Mutating a minibinder against a Stenotrophomonas integron cassette protein

The surface our binder covers is a patchwork of helix, strand and loop, where charged side chains lie beside exposed hydrophobic ones. It belongs to an integron cassette protein from Stenotrophomonas, and the binder is a helical miniprotein of 73 residues.

Here is the target: MTDLEDLIQRAIDPSAVKLEGTLTNPPSFGVYLIEDTDNGSRHYRFGNHPVRMHELEDKFGGCELEYLFLSREEAAAVTSALNKREE

And here is the starting design: SSEEAARKGADWAIRVLMNKNGGKVTEENAQAFIDFLYNDADDDDSGEDKADSKKFIKEVAKLLFAKVKALNA

Every structure and outcome here is computed, and none is measured. Each trial begins from the running best.

We begin in binder helix 3 with E48D, shortening a glutamate that forms a salt bridge with target K59. Computed binding goes down, and the variant cannot be placed reliably. Aspartate keeps the charge, so reach may be what matters.

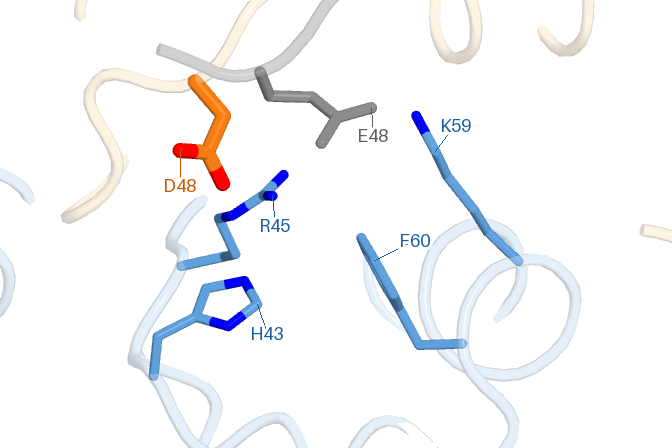
E48D overlaid on the earlier pose near target R45 and K59, with the old side chain gray, the new one orange and target residues blue. The close-ups each come from a single predicted structure, whose polar contacts are dashed; the text follows the consensus of the predictions, so the two can differ.

Next comes F36D+N39K+A51E. In helix 2, F36 rests against target F29, while N39, like A51 in helix 3, has no lasting partner. Computed binding goes up sharply, and this becomes the running best. The binder shifts, and D36 hydrogen-bonds to target N48 and forms a salt bridge with target R72. K39 lies against that arginine despite their like charges, and E51 stays unengaged. The aspartate's polar contacts are a plausible explanation, though this trial cannot separate the three mutations.

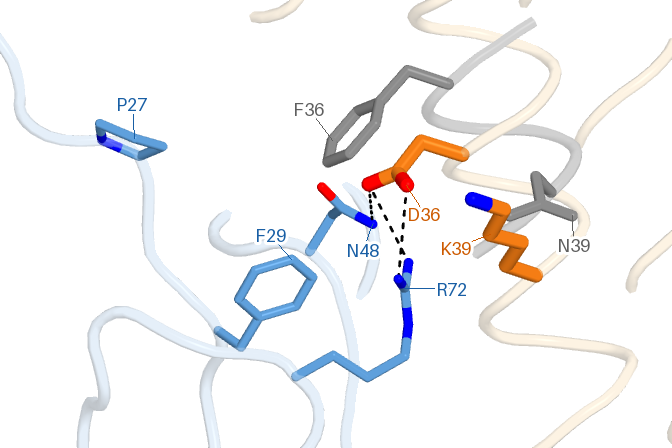
F36D and N39K beside target F29, N48 and R72.

Carrying those forward, we try R15L+D40G+F56Q. R15 in helix 1 has no steady contact, D40 in helix 2 bonds to target N48 and R72, and F56 in helix 3 leans on target E55. The variant is far inferior by the score and has no dependable pose. Glycine removes a well-connected carboxylate, which may account for part of the loss.

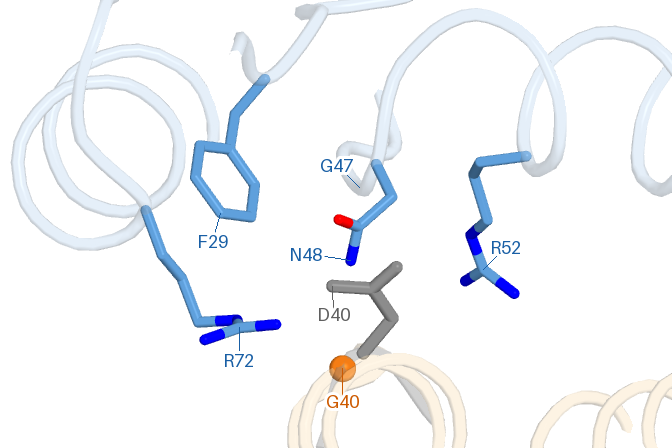
D40G overlaid on the earlier pose near target G47, N48 and R72.

Now consider L37F+D45A+F56Y. L37 in helix 2 touches target N48 and V51, loop residue D45 pairs with target R45 and R52, and F56 meets target E55. Computed binding is essentially unchanged, so the running best stays. F37 lies against target V51 and R52, Y56 keeps its neighbor, and A45 gives up the salt bridges. New contacts, including binder K8 with target D58, may compensate.

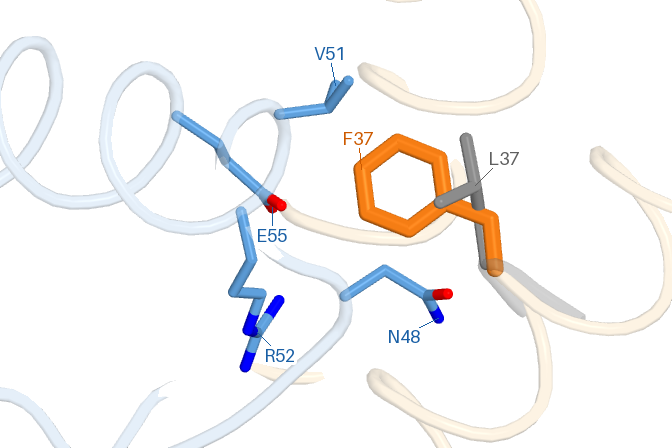
L37F among target N48, V51 and R52.

S2K+R15F+D40E changes a helix 1 serine that hydrogen-bonds to target D58, the unengaged R15, and the aspartate against target G47, N48 and R72. This is expected to hurt badly, and no trustworthy pose emerges. Glutamate may be too long for the aspartate's niche, but either companion mutation could be responsible.

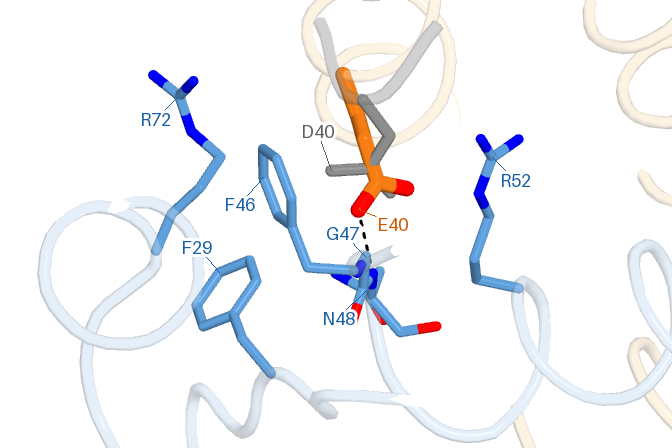
D40E near target G47, N48 and R72.

With D36I, we replace only the aspartate linking target N48 and R72. Computed binding goes down. Isoleucine settles against target F29, as the original phenylalanine did, and binder D40 loses a hydrogen bond to target N48. This suggests that polar bonding serves position 36 better than hydrophobic packing.

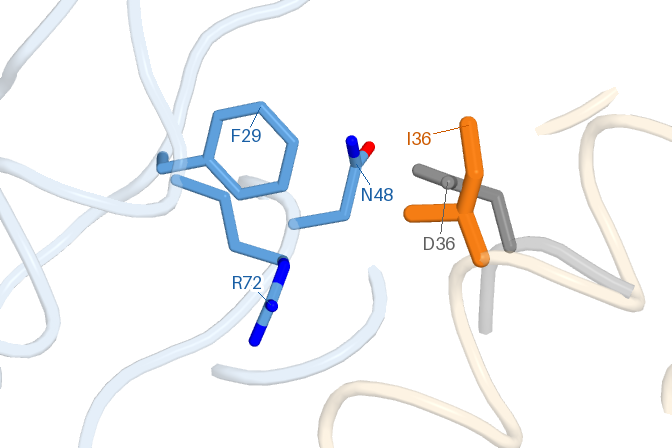
D36I with target F29, N48 and R72.

In S2A+G9A+D49I, the serine bonds to target D58, G9 in helix 1 grazes target V51, and D49 in helix 3 pairs with target R45 and K59. By the score, the result is greatly inferior. A2 only brushes target H54, A9 meets target P50, and I49 has no regular partner. Binder D52 also loses target K59, so weakened charge pairing probably contributes.

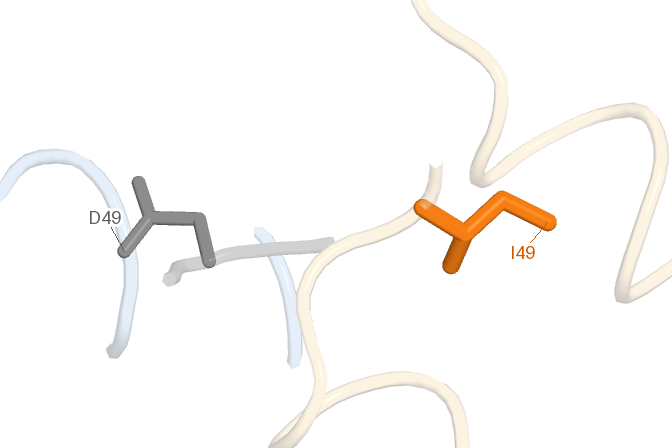
D49I, with the old binder overlaid on the new pose and no target residue close enough to draw.

What about D44N? This helix 2 aspartate lies against target R45 and F46, hydrogen-bonds to the latter's backbone, and forms a salt bridge with target R52. Computed binding goes down steeply. Asparagine preserves the packing and the backbone bond, but offers R52 only a neutral hydrogen bond, and binder D43 slips off target F46. With shape so nearly conserved, the missing charge is the likely cause.

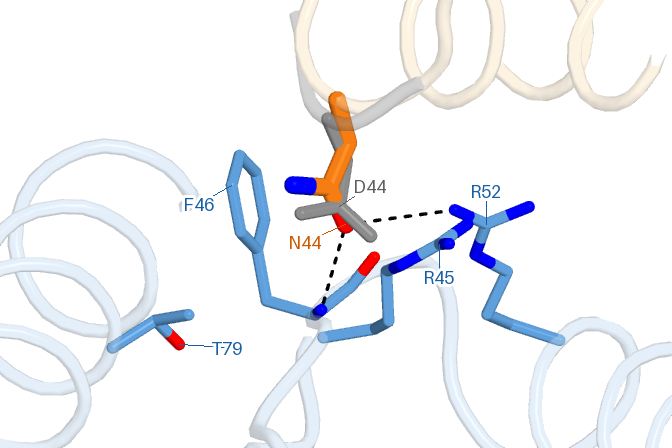
D44N beside target R45, F46 and R52.

Back in helix 1, A5S adds a hydroxyl to an alanine touching target D58. The score is about level, and we keep alanine. Serine gains a hydrogen bond to D58, while binder D43 loses its salt bridge with target R72. An exposed hydrogen bond may add little when water can supply the same thing.

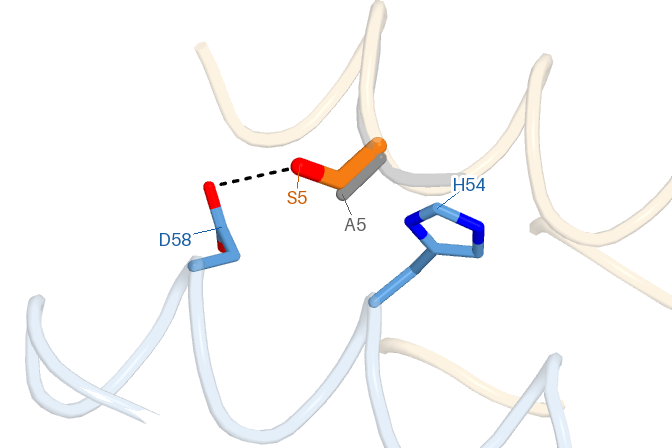
A5S near target H54 and D58.

Then we have A13L+L37P+D49E. A13 in helix 1 skims target V51, L37 contacts target N48 and V51, and D49 bridges target R45 and K59. The combination is expected to hurt severely. There is no reliable pose to inspect, but proline may disrupt helix 2, since it cannot donate a backbone hydrogen bond.

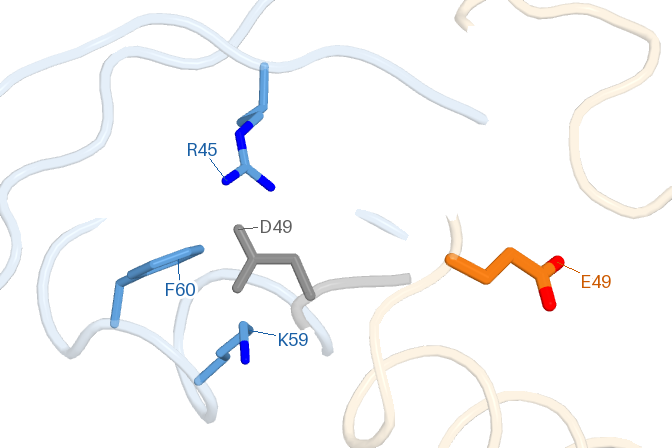
D49E overlaid on the earlier pose near target R45, K59 and F60.

G9I+L37E+D43I alters two residues beside target V51, along with a helix 2 aspartate that touches target F46 and pairs with target R72. Computed binding goes far down, leaving the binder's placement uncertain. Crowding at position 9, a charge beside valine and a lost salt bridge are all possible causes.

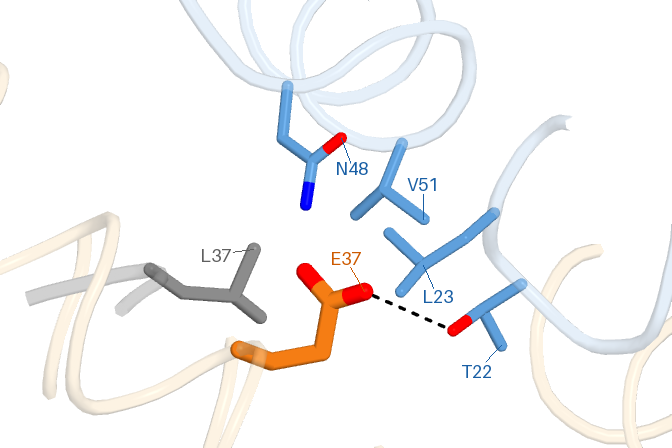
L37E near target T22, L23, N48 and V51.

D44Y returns to the aspartate that engages target R45, F46 and R52. It is inferior by the score. Tyrosine packs against target F46, R72 and A76 without the old polar bonds, and binder D36 loses its bonds to target N48 and R72. Lost charge again fits, and the added packing may explain why the predicted penalty is milder than with asparagine.

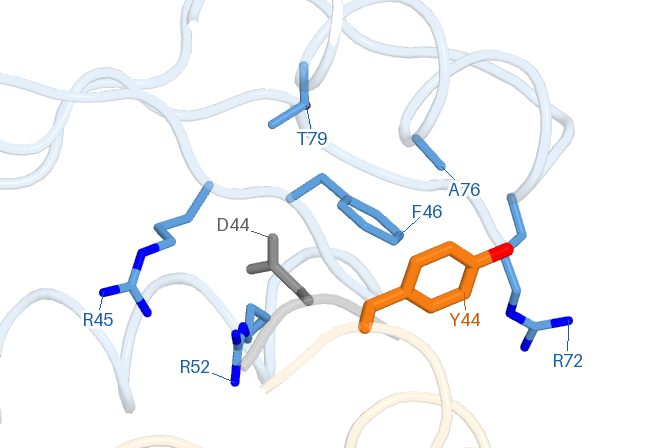
D44Y among target F46, R52, R72 and A76.

F33R puts a charge in helix 2 where phenylalanine contacts target V51. Computed binding holds about steady, and the mutation is set aside. Arginine makes only glancing contact with target P27 and N48, suggesting that the ring contributes little at this spot.

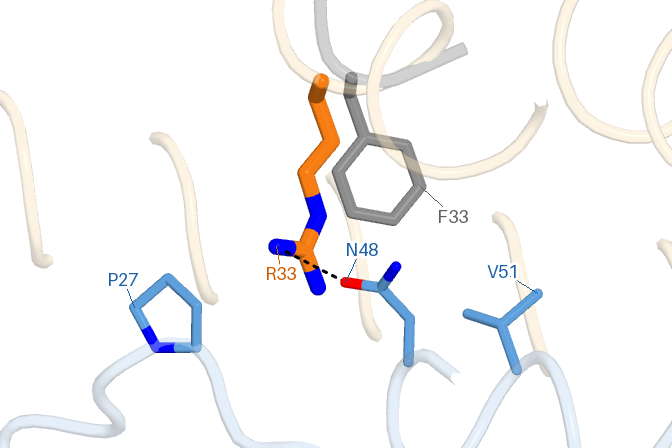
F33R near target P27, N48 and V51.

G9W swaps the glycine grazing target V51 for the largest side chain. This is expected to hurt greatly. Tryptophan reaches target V51, H54 and E55 and hydrogen-bonds to target D58, but the binder moves, and its S2, A5 and K8 lose contacts. The bulk probably pushes helix 1 out of position.

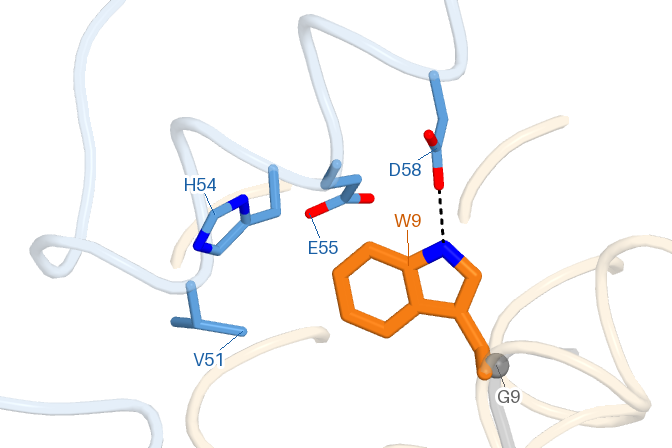
G9W near target V51, H54, E55 and D58, with the old binder overlaid on the new pose.

Further along helix 1, V16H replaces a valine with no persistent target contact. It is superior by the score and becomes the running best. Histidine just brushes target P27, and binder S2 loses a hydrogen bond to target D58. These contacts do not explain the gain.

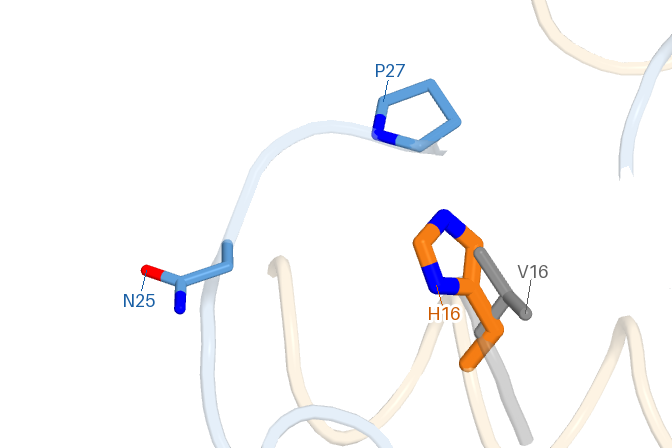
V16H beside target N25 and P27.

On that background, D40Y replaces the aspartate that sits against target G47 and bonds to target N48 and R72. Computed binding goes down. The ring packs against target F29, N48 and R72, which apparently does not repay the lost hydrogen bonds and salt bridge.

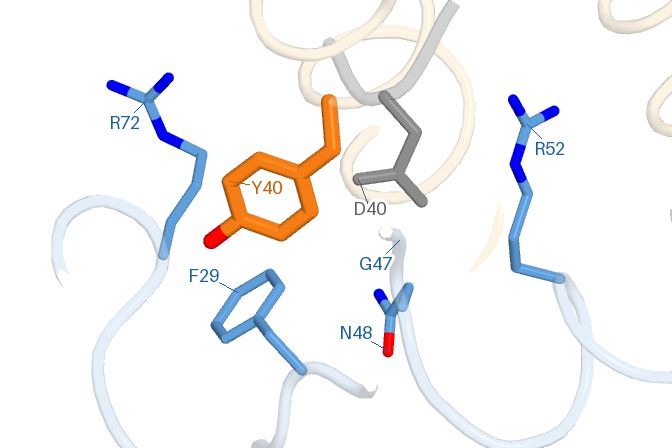
D40Y among target F29, N48 and R72.

The best design overall is therefore F36D+N39K+A51E+V16H. It is far superior to the start by the score, and its interface is predicted with confidence.

Its sequence is: SSEEAARKGADWAIRHLMNKNGGKVTEENAQAFIDDLYKDADDDDSGEDKEDSKKFIKEVAKLLFAKVKALNA

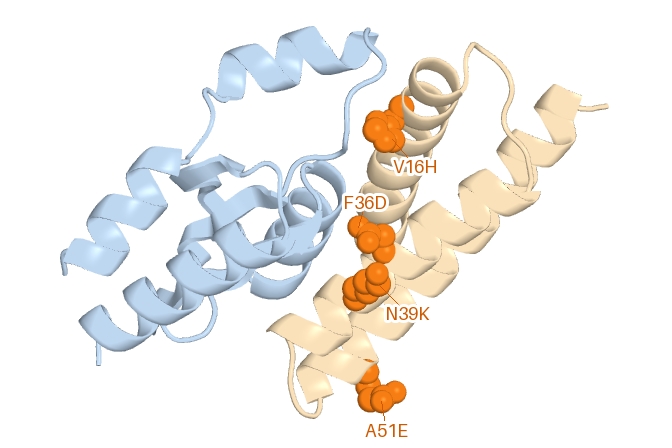
The whole final complex, with the target pale blue, the binder pale orange and side chains that differ from the start as orange spheres.

So what does this target want? The predictions favor acidic binder side chains facing its basic ones: D36 and D40 at target N48 and R72, and D44 at target R52 and the backbone of F46. Single mutations support all three. Binder D43 and D49 extend the pattern to target R72, R45 and K59, although their evidence comes only from combined mutations.

Around target P50, V51, H54 and D58, the modelled interface uses binder W12 and L37 for hydrophobic packing, with small residues at positions 5 and 9. Histidine is favored over valine at 16, for reasons that remain unclear. The predictions argue against bulk at position 9, probably against proline in helix 2, and against trading the aspartates at 36, 40 and 44 for neutral side chains, even ones that find new surfaces to touch.